# Shaping an antibody around a leucine-bearing loop

A leucine on a short loop between two strands is the most distinctive residue of this site on a DUF4250 domain-containing protein from Mycoplasmatota. The starting binder, an antibody Fv, surrounds it with both its heavy chain (HC) and light chain (LC).

Target sequence: MSTLLKMDPHIVLSLVNTKLRDRGKSLDGVCEELGVDKHLIDAFLGEIGYHYDPLLNRYAASPSPSR

Starting design: VH: QVQLQESGPGLVKPSETLSLTCSVSGGSISGYSWTWIRQPPGKGLEWVGYIHGDGQTNYNPSLKSRITISVAPSKNHFSLELTSMTAADTAVYYCARATFPRNSGIDYWGQGTLVTVSS VL: DIVMTQSPVSLPVTPGEPASISCNSSQSPLLSDDSIRRDWYLQKPGQSPKLMIYLISKRAFGVPDRFSGSGSGTDFTLKISRVEAEDVGVYYCMQVAPGTLTFGPGTRVDIK

In silico complex, binder last:
Amino acid sequence: MSTLLKMDPHIVLSLVNTKLRDRGKSLDGVCEELGVDKHLIDAFLGEIGYHYDPLLNRYAASPSPSR
Amino acid sequence: QVQLQESGPGLVKPSETLSLTCSVSGGSISGYSWTWIRQPPGKGLEWVGYIHGDGQTNYNPSLKSRITISVAPSKNHFSLELTSMTAADTAVYYCARATFPRNSGIDYWGQGTLVTVSS
Amino acid sequence: DIVMTQSPVSLPVTPGEPASISCNSSQSPLLSDDSIRRDWYLQKPGQSPKLMIYLISKRAFGVPDRFSGSGSGTDFTLKISRVEAEDVGVYYCMQVAPGTLTFGPGTRVDIK
């Protein structure tokens, strides 16, 4: 199932963004290819401050931490 | 209280390049996304382009070949260059903050600056 | 290419009455997911646009609860339960989809 979500989140981030860069790939298509639920990967990458940016078609850093 | 202020020339000759700067105060430009939107007099809003704080951009396809948007984090500015100006580019230009990818839309807008292209 | 339409183009209102503005996007529902975002903006005369509703139904900070948003598929709606004089201006819908940000053409709301 989602063995991807057991990896280091920064490795997953790099992998997902690399696949989104491929011509013709959508977030839904990448999630289907990787066999991962989109909502689970959103939560997973959100823990390291990255969220899907539809204008860039990639996971991008959110606002700087307020701590 | 984040505040945005556009600056640049109000009059541009045809075929010249428009250069606008947006100064951001009351918050950091890093970690946020920023956009330029324009409005021809009496007409609707048109998205020009978008830049993430890390420098990644996306531009309106109808203008893409003429646009450069950049950030200057040390000055807390971002800018727009639009080349080969024509009368169709006469508009009020707004800079604004986009809170993508998190959750909200375009939540802080500058006052806008009128740019007139005149022969 | 995404085409946005708004209805009505012009909406004369009487204070205290409800008002409703619709927006339609040409984008297929099959492309609708969390990455497609839909907002409403109000531009009062001589002013910059102001965010009113984001993510279809969420009110922006400081927006009165008489404003509400709803929608599904390619259609979304802004409603004002009891119009006040300060609500006049041009309302723009907006959609963010992968690679594109598109504003609707606007609906002008005026007091009769």

Every structure and outcome here is computed, and none is measured. Binder residues are marked HC or LC and numbered sequentially along each chain; unmarked residues belong to the target.

## LC Leu101→Phe

How does phenylalanine fare in place of LC Leu101 in CDR-L3? Predicted affinity falls. LC Leu101 rests against the target's loop leucine, Leu55, and the variant cannot be placed reliably. The ring may be too bulky here.

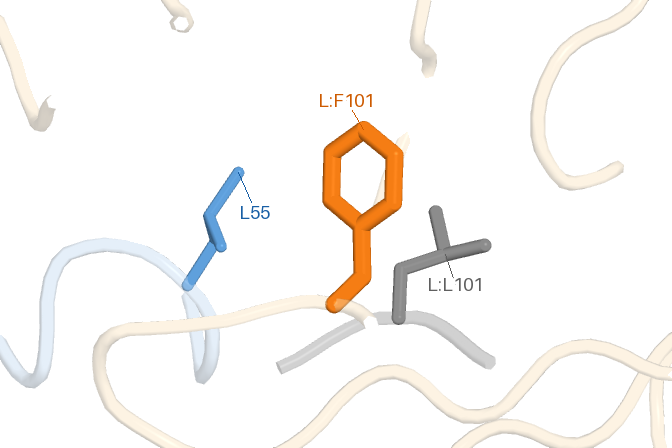
LC Leu101→Phe beside Leu55, with the old side chain gray, the new one orange and the target blue. The close-ups each come from a single predicted structure, whose polar contacts are dashed; the text goes by what most predictions agree on, which may be fewer bonds.

## HC Pro101→Gln

What happens when glutamine replaces HC Pro101 in CDR-H3? Predicted affinity rises sharply, making this the best design so far. Proline only lies against His51, Tyr52 and Asp53. Glutamine keeps the Asp53 contact and hydrogen-bonds to Ser62 and the backbones of His51 and Ala60. These bonds probably outweigh the packing lost by HC Tyr32 and HC Arg102.

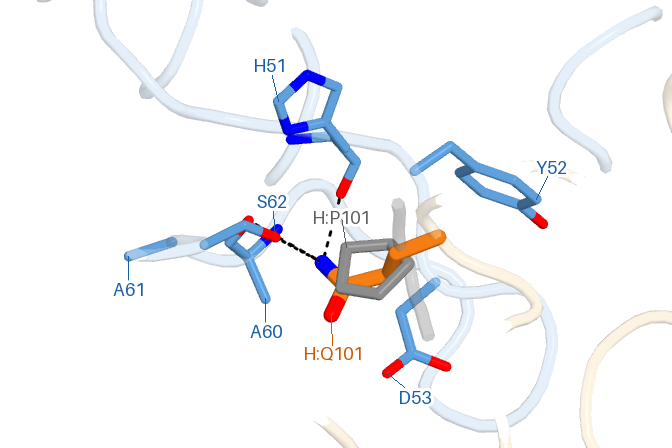
HC Pro101→Gln among His51, Asp53, Ala60 and Ser62.

## HC His52→Tyr and LC Ser32→His

What about tyrosine at HC 52 in CDR-H2, with histidine at LC 32 in CDR-L1? The pair is expected to hurt badly. HC His52 touches Leu56 and Ala60 and bonds to the Ala61 backbone, while LC Ser32 hydrogen-bonds to Asp28 and Lys38. Either larger residue could disrupt these contacts, but the variant's position is too uncertain to tell.

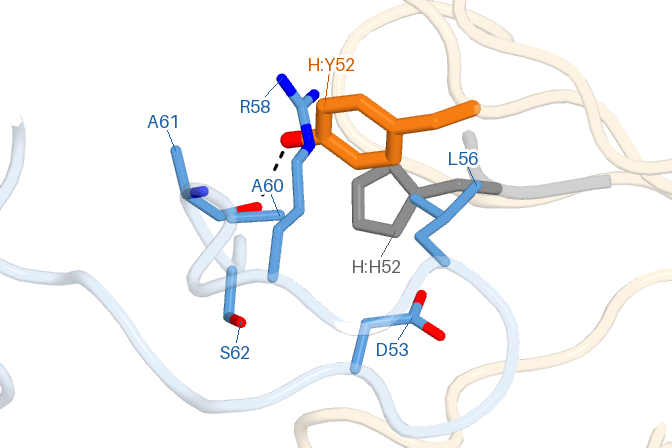
HC His52→Tyr near Leu56, Ala60 and Ala61.

## HC Arg102→Ser

Does shortening HC Arg102 in CDR-H3 to serine matter? Predicted affinity holds steady, and arginine stays. It only grazes Ser62 and Pro63, whereas serine meets Pro65. Elsewhere, LC Ser32 loses hydrogen bonds to Asp28 and Lys38, so gains and losses may cancel.

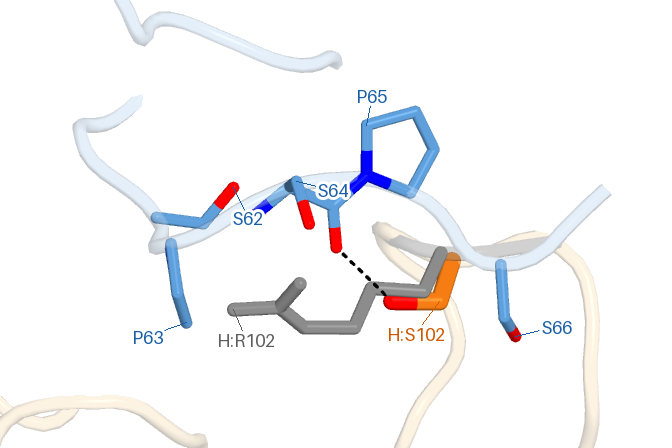
HC Arg102→Ser beside Ser62, Pro63 and Pro65.

## HC Gln101→Arg and LC Ser35→Arg

How does the site receive arginines at HC 101 and at LC 35 in CDR-L1? Predicted affinity falls steeply, and no dependable pose emerges. Losing the glutamine's bonds is one plausible cause. Another is the positive charge introduced where LC Ser35 brushes Lys38.

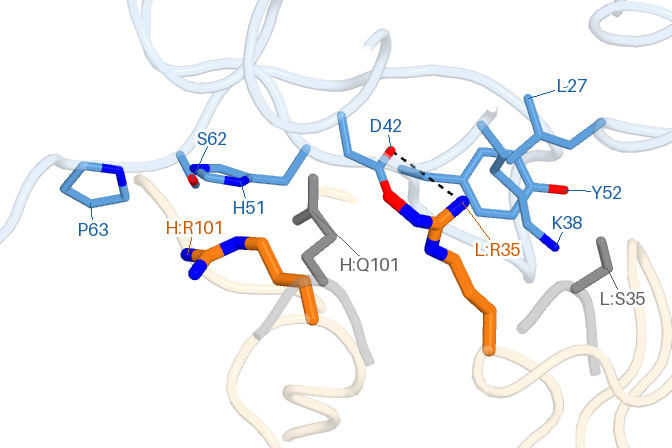
HC Gln101→Arg and LC Ser35→Arg with Lys38, Asp42, His51 and Ser62.

## LC Ser35→Val

And if LC Ser35 alone becomes valine? The replacement is expected to make little difference and is not kept. Valine's hydrophobic branch settles against Leu27, which serine scarcely reaches, but that contact apparently adds little.

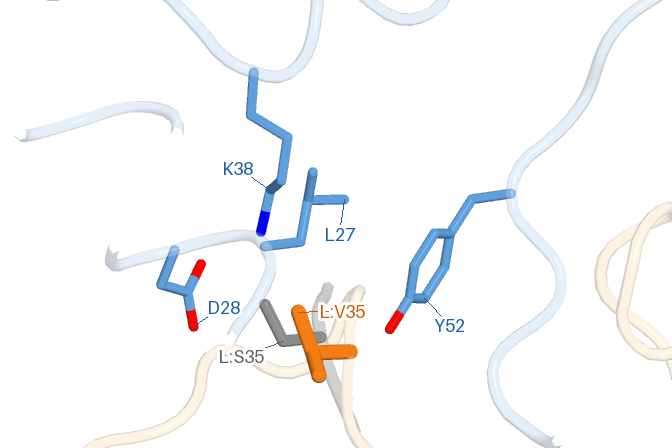
LC Ser35→Val near Leu27, Asp28 and Lys38.

## HC Thr57→Phe and HC Asn58→Ser

What follows from phenylalanine at HC 57 and serine at HC 58 in CDR-H2? Together they are expected to help, and both are carried forward. Each merely skims Leu56, and the asparagine's bond to the Leu55 backbone disappears, so local contacts do not explain the gain.

The benefit may lie farther away. Although some HC packing on Leu55 and Leu56 is lost, LC Gly99 gains a backbone-to-backbone bond with Leu55, and LC Ser35 bonds to Tyr52 and the Leu27 backbone.

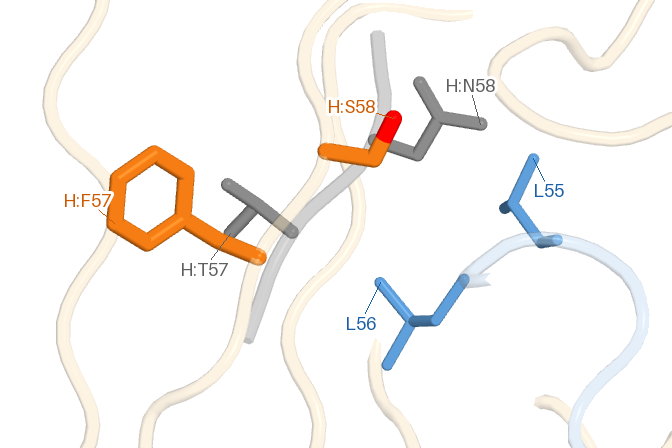
HC Thr57→Phe and HC Asn58→Ser beside Leu55 and Leu56.

## LC Thr100→Ser

Does trimming LC Thr100 in CDR-L3 to serine change anything? Predicted affinity stays about level, so threonine remains. Both residues sit at the fringe of Leu55, where a methyl group seems unimportant. LC Ser35 loses its Leu27 bond at no evident cost.

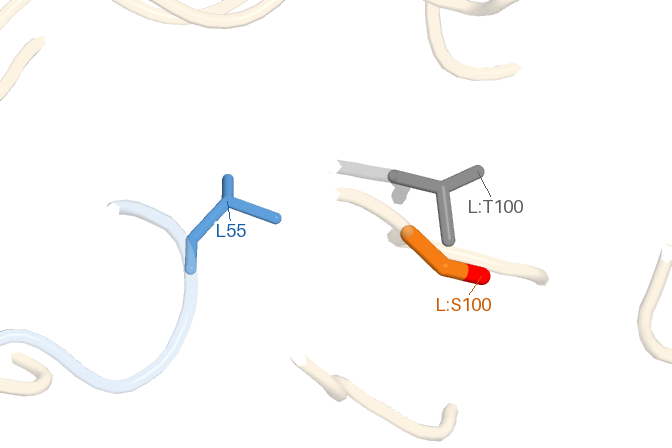
LC Thr100→Ser next to Leu55.

## HC Ser58→Pro

What does proline do at HC 58? It is expected to hurt. Serine's faint touch on Leu56 gives way to no lasting contact, which explains little. Proline restricts the backbone and lacks an amide hydrogen, so it may distort CDR-H2.

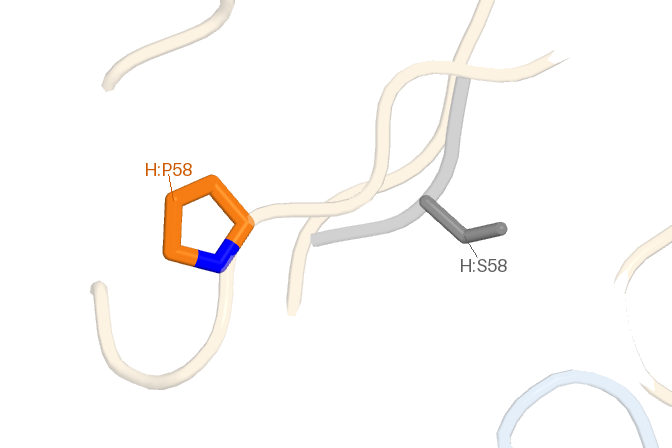
HC Ser58→Pro, with the old binder laid onto the new pose.

## HC Gln101→Ser and HC Gly105→Ala

How does CDR-H3 respond to serine at HC 101 and alanine at HC 105? Predicted affinity falls a long way. Serine touches His51 but, in this variant, replaces none of glutamine's backbone bonds. HC 105 makes no stable target contact either way, though an added methyl could reshape the loop. Neither replacement can be blamed alone.

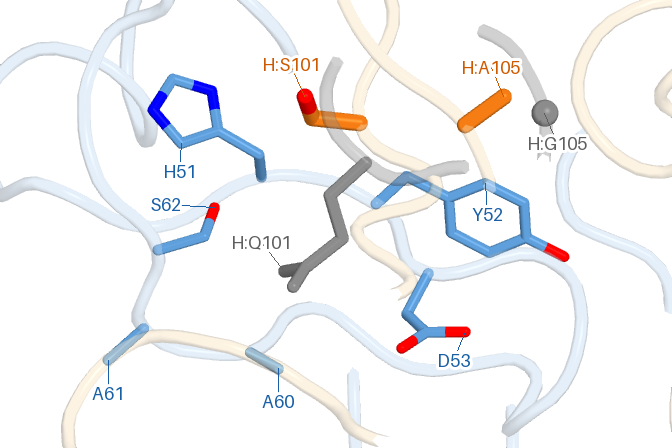
HC Gln101→Ser and HC Gly105→Ala with His51, Asp53 and Ala60.

## HC Tyr50→Arg, HC Asp54→Asn and HC Ser58→Phe

What if CDR-H2 takes arginine at HC 50, asparagine at HC 54 and phenylalanine at HC 58? The combination is expected to hurt severely, and its placement is unreliable. HC Tyr50 hydrogen-bonds to Asp53 and lies across Leu55 and Leu56, while the other two positions hardly reach the target. Losing the tyrosine is therefore the likeliest cause, though it is not isolated.

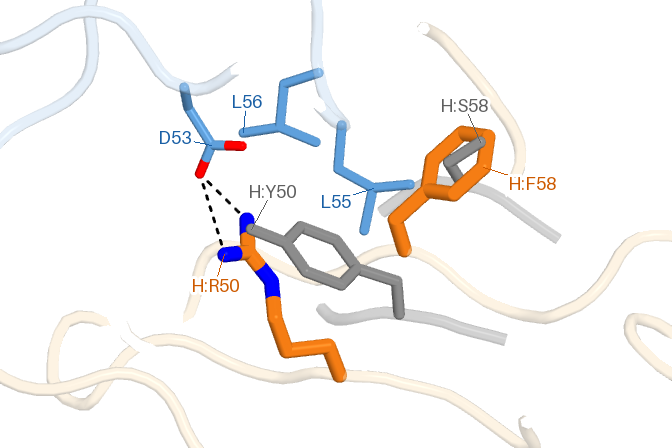
HC Tyr50→Arg and HC Ser58→Phe around Asp53, Leu55 and Leu56.

## LC Ser35→Gly

What happens when glycine removes the side chain of LC Ser35? Predicted affinity is essentially unchanged, and serine is retained. Hydrogen bonds to Leu27 and Tyr52 give way to glancing contacts with Tyr52 and Pro54, suggesting that those bonds contribute little.

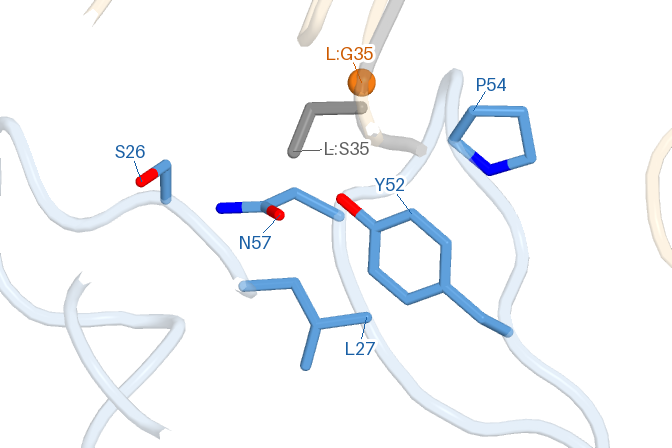
LC Ser35→Gly near Leu27, Tyr52 and Pro54.

## HC Gln101→Pro

How does the original proline fare at HC 101 now that CDR-H2 has changed? Predicted affinity falls sharply. Proline fits against His51, Asp53 and Ser62 but cannot supply glutamine's bonds to the His51 and Ala60 backbones. Packing alone seems a poor match for this polar patch.

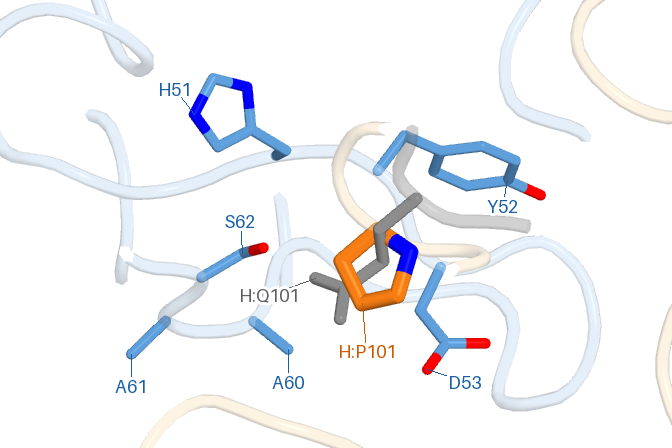
HC Gln101→Pro among His51, Asp53, Ala60 and Ser62.

## HC Arg102→Gln, LC Asp34→Pro and LC Gly99→Val

What comes of glutamine at HC 102, proline at LC 34 in CDR-L1 and valine at LC 99 in CDR-L3? They are expected to hurt greatly, and the binder shifts on the target. HC 102 loses the bond it now has to the Pro63 backbone, and LC 34 moves from Lys38 to Arg21. LC 99 trades its Leu55 backbone bond for one to Asp53 and a contact with Pro65. Valine may crowd a spot suited to glycine, but the causes cannot be separated.

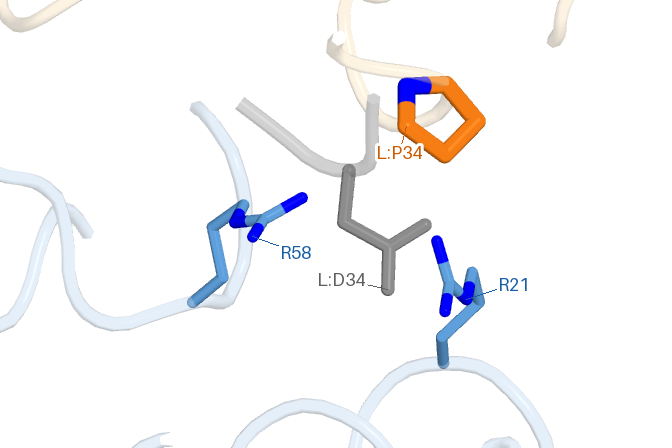
LC Asp34→Pro near Arg21 and Arg58, with the old binder laid onto the new pose.

## HC Tyr50→Val and HC His52→Trp

How do a smaller valine at HC 50 and a larger tryptophan at HC 52 work together? A large fall in predicted affinity follows. Valine still touches Leu55, and tryptophan meets Leu56 and Ala60, but the hydrogen bonds to Asp53 and Ala61 vanish. Hydrophobic contact apparently does not compensate.

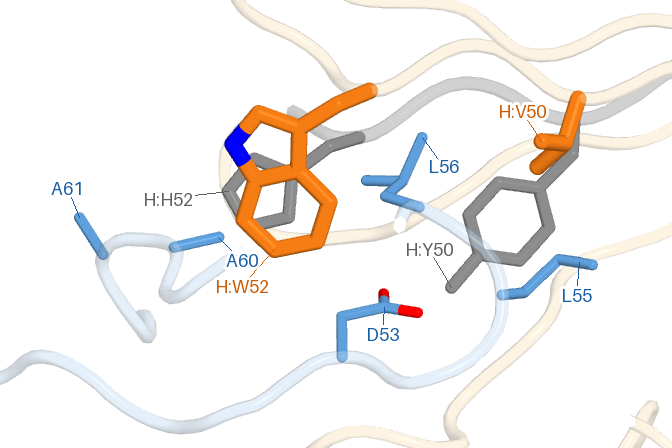
HC Tyr50→Val and HC His52→Trp with Asp53, Leu55, Leu56 and Ala61.

## HC Gln56→Arg and LC Pro98→Gln

What about arginine at HC 56 in CDR-H2, with glutamine at LC 98 in CDR-L3? This is expected to hurt a great deal, and no trustworthy pose results. HC Gln56 lies against Arg58, which could repel another arginine. LC Pro98 contacts Asn57 and may also brace its own loop.

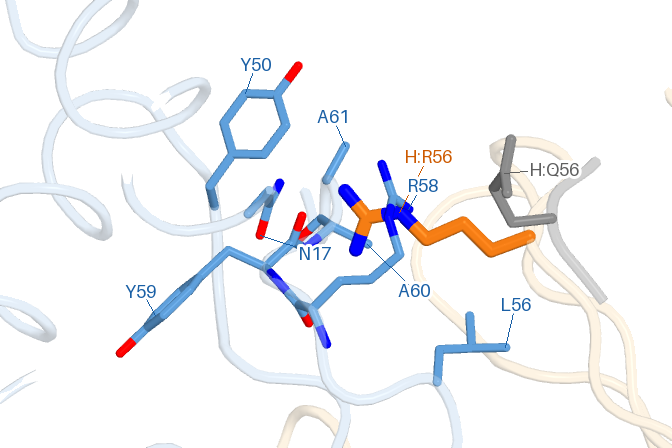
HC Gln56→Arg near Leu56 and Arg58, with the variant laid onto the earlier design's pose.

## HC Gln101→Ser, HC Arg102→Ser and LC Thr100→Ser

What happens with serines at HC 101, HC 102 and LC 100 together? Predicted affinity rises, and the variant becomes the best design so far. HC Ser101 touches His51 and Asp53 and hydrogen-bonds to Ser62, while HC Ser102 preserves the Pro63 backbone bond. LC Ser100 still only grazes Leu55. Nearby, HC Tyr32 gains contact with Pro63, and HC Asn103 with Pro65.

None of these replacements brings a gain in its earlier setting. Perhaps adjacent small residues let CDR-H3 settle along the target's proline-rich loop.

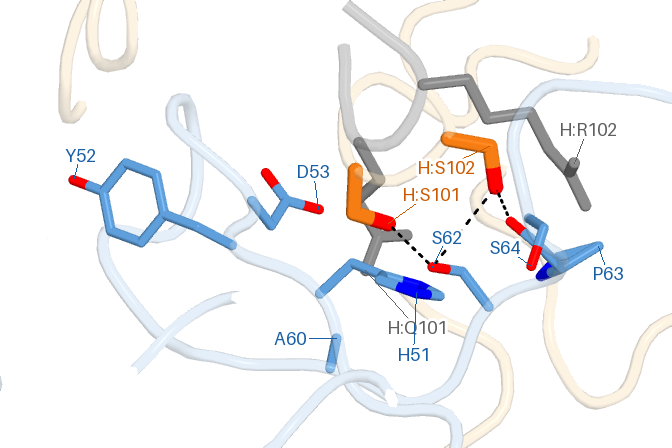
HC Gln101→Ser and HC Arg102→Ser beside His51, Asp53, Ser62 and Pro63.

## LC Ser35→Arg and LC Leu101→Pro

How do arginine at LC 35 and proline at LC 101 fare? Predicted affinity falls heavily. Where serine barely reaches the target, arginine leans on Tyr52 and forms a salt bridge with Asp42, but also approaches the positive Lys38. Proline keeps leucine's contact with Leu55, yet may strain CDR-L3. Either drawback could outweigh the salt bridge.

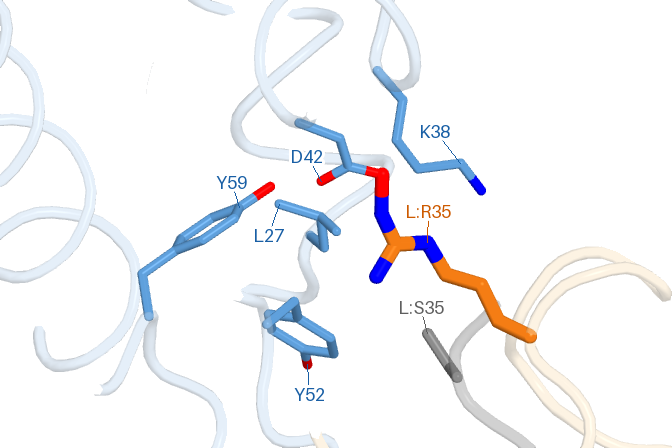
LC Ser35→Arg near Lys38, Asp42 and Tyr52, with the old binder laid onto the new pose.

## The resulting design

The best design overall carries HC Thr57→Phe, HC Asn58→Ser, HC Pro101→Ser, HC Arg102→Ser and LC Thr100→Ser. Its predicted affinity is far above that of the start, and its interface is modelled with confidence.

Final design: VH: QVQLQESGPGLVKPSETLSLTCSVSGGSISGYSWTWIRQPPGKGLEWVGYIHGDGQFSYNPSLKSRITISVAPSKNHFSLELTSMTAADTAVYYCARATFSSNSGIDYWGQGTLVTVSS VL: DIVMTQSPVSLPVTPGEPASISCNSSQSPLLSDDSIRRDWYLQKPGQSPKLMIYLISKRAFGVPDRFSGSGSGTDFTLKISRVEAEDVGVYYCMQVAPGSLTFGPGTRVDIK

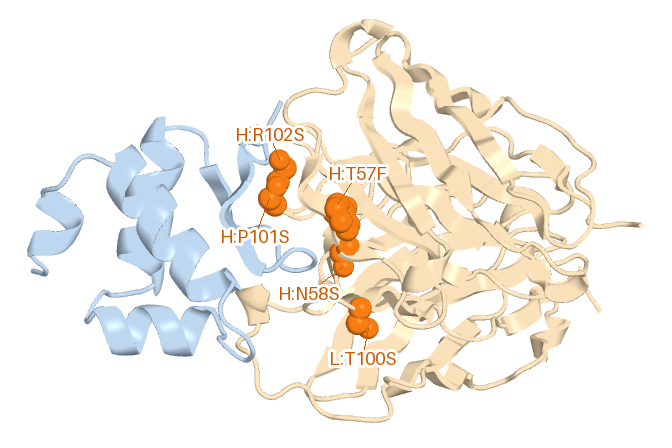
The final complex, with the target pale blue, the binder pale orange and the changed side chains as orange spheres.

## What this target wants

The predictions favor a hydrophobic cradle for Leu55, built from HC Trp47, HC Tyr50, HC Phe100, LC Val96 and LC Leu101, with LC Gly99 bonding to its backbone. Beside it they favor hydrogen bonds, from HC Tyr50 to Asp53 and from HC His52 to Ala61. HC 101 does best with a neutral polar side chain: glutamine, or serine when HC 102 and LC 100 are also serine. Phenylalanine at HC 57 and serine at HC 58 are favored as a pair, while LC 35 tolerates several small residues.

The predictions disfavor proline at HC 58 or HC 101 and phenylalanine at LC 101. On the less certain evidence of combined replacements, they also discourage enlarging HC His52, replacing HC Tyr50 or LC Gly99, and placing arginine near the target's Lys38 or Arg58.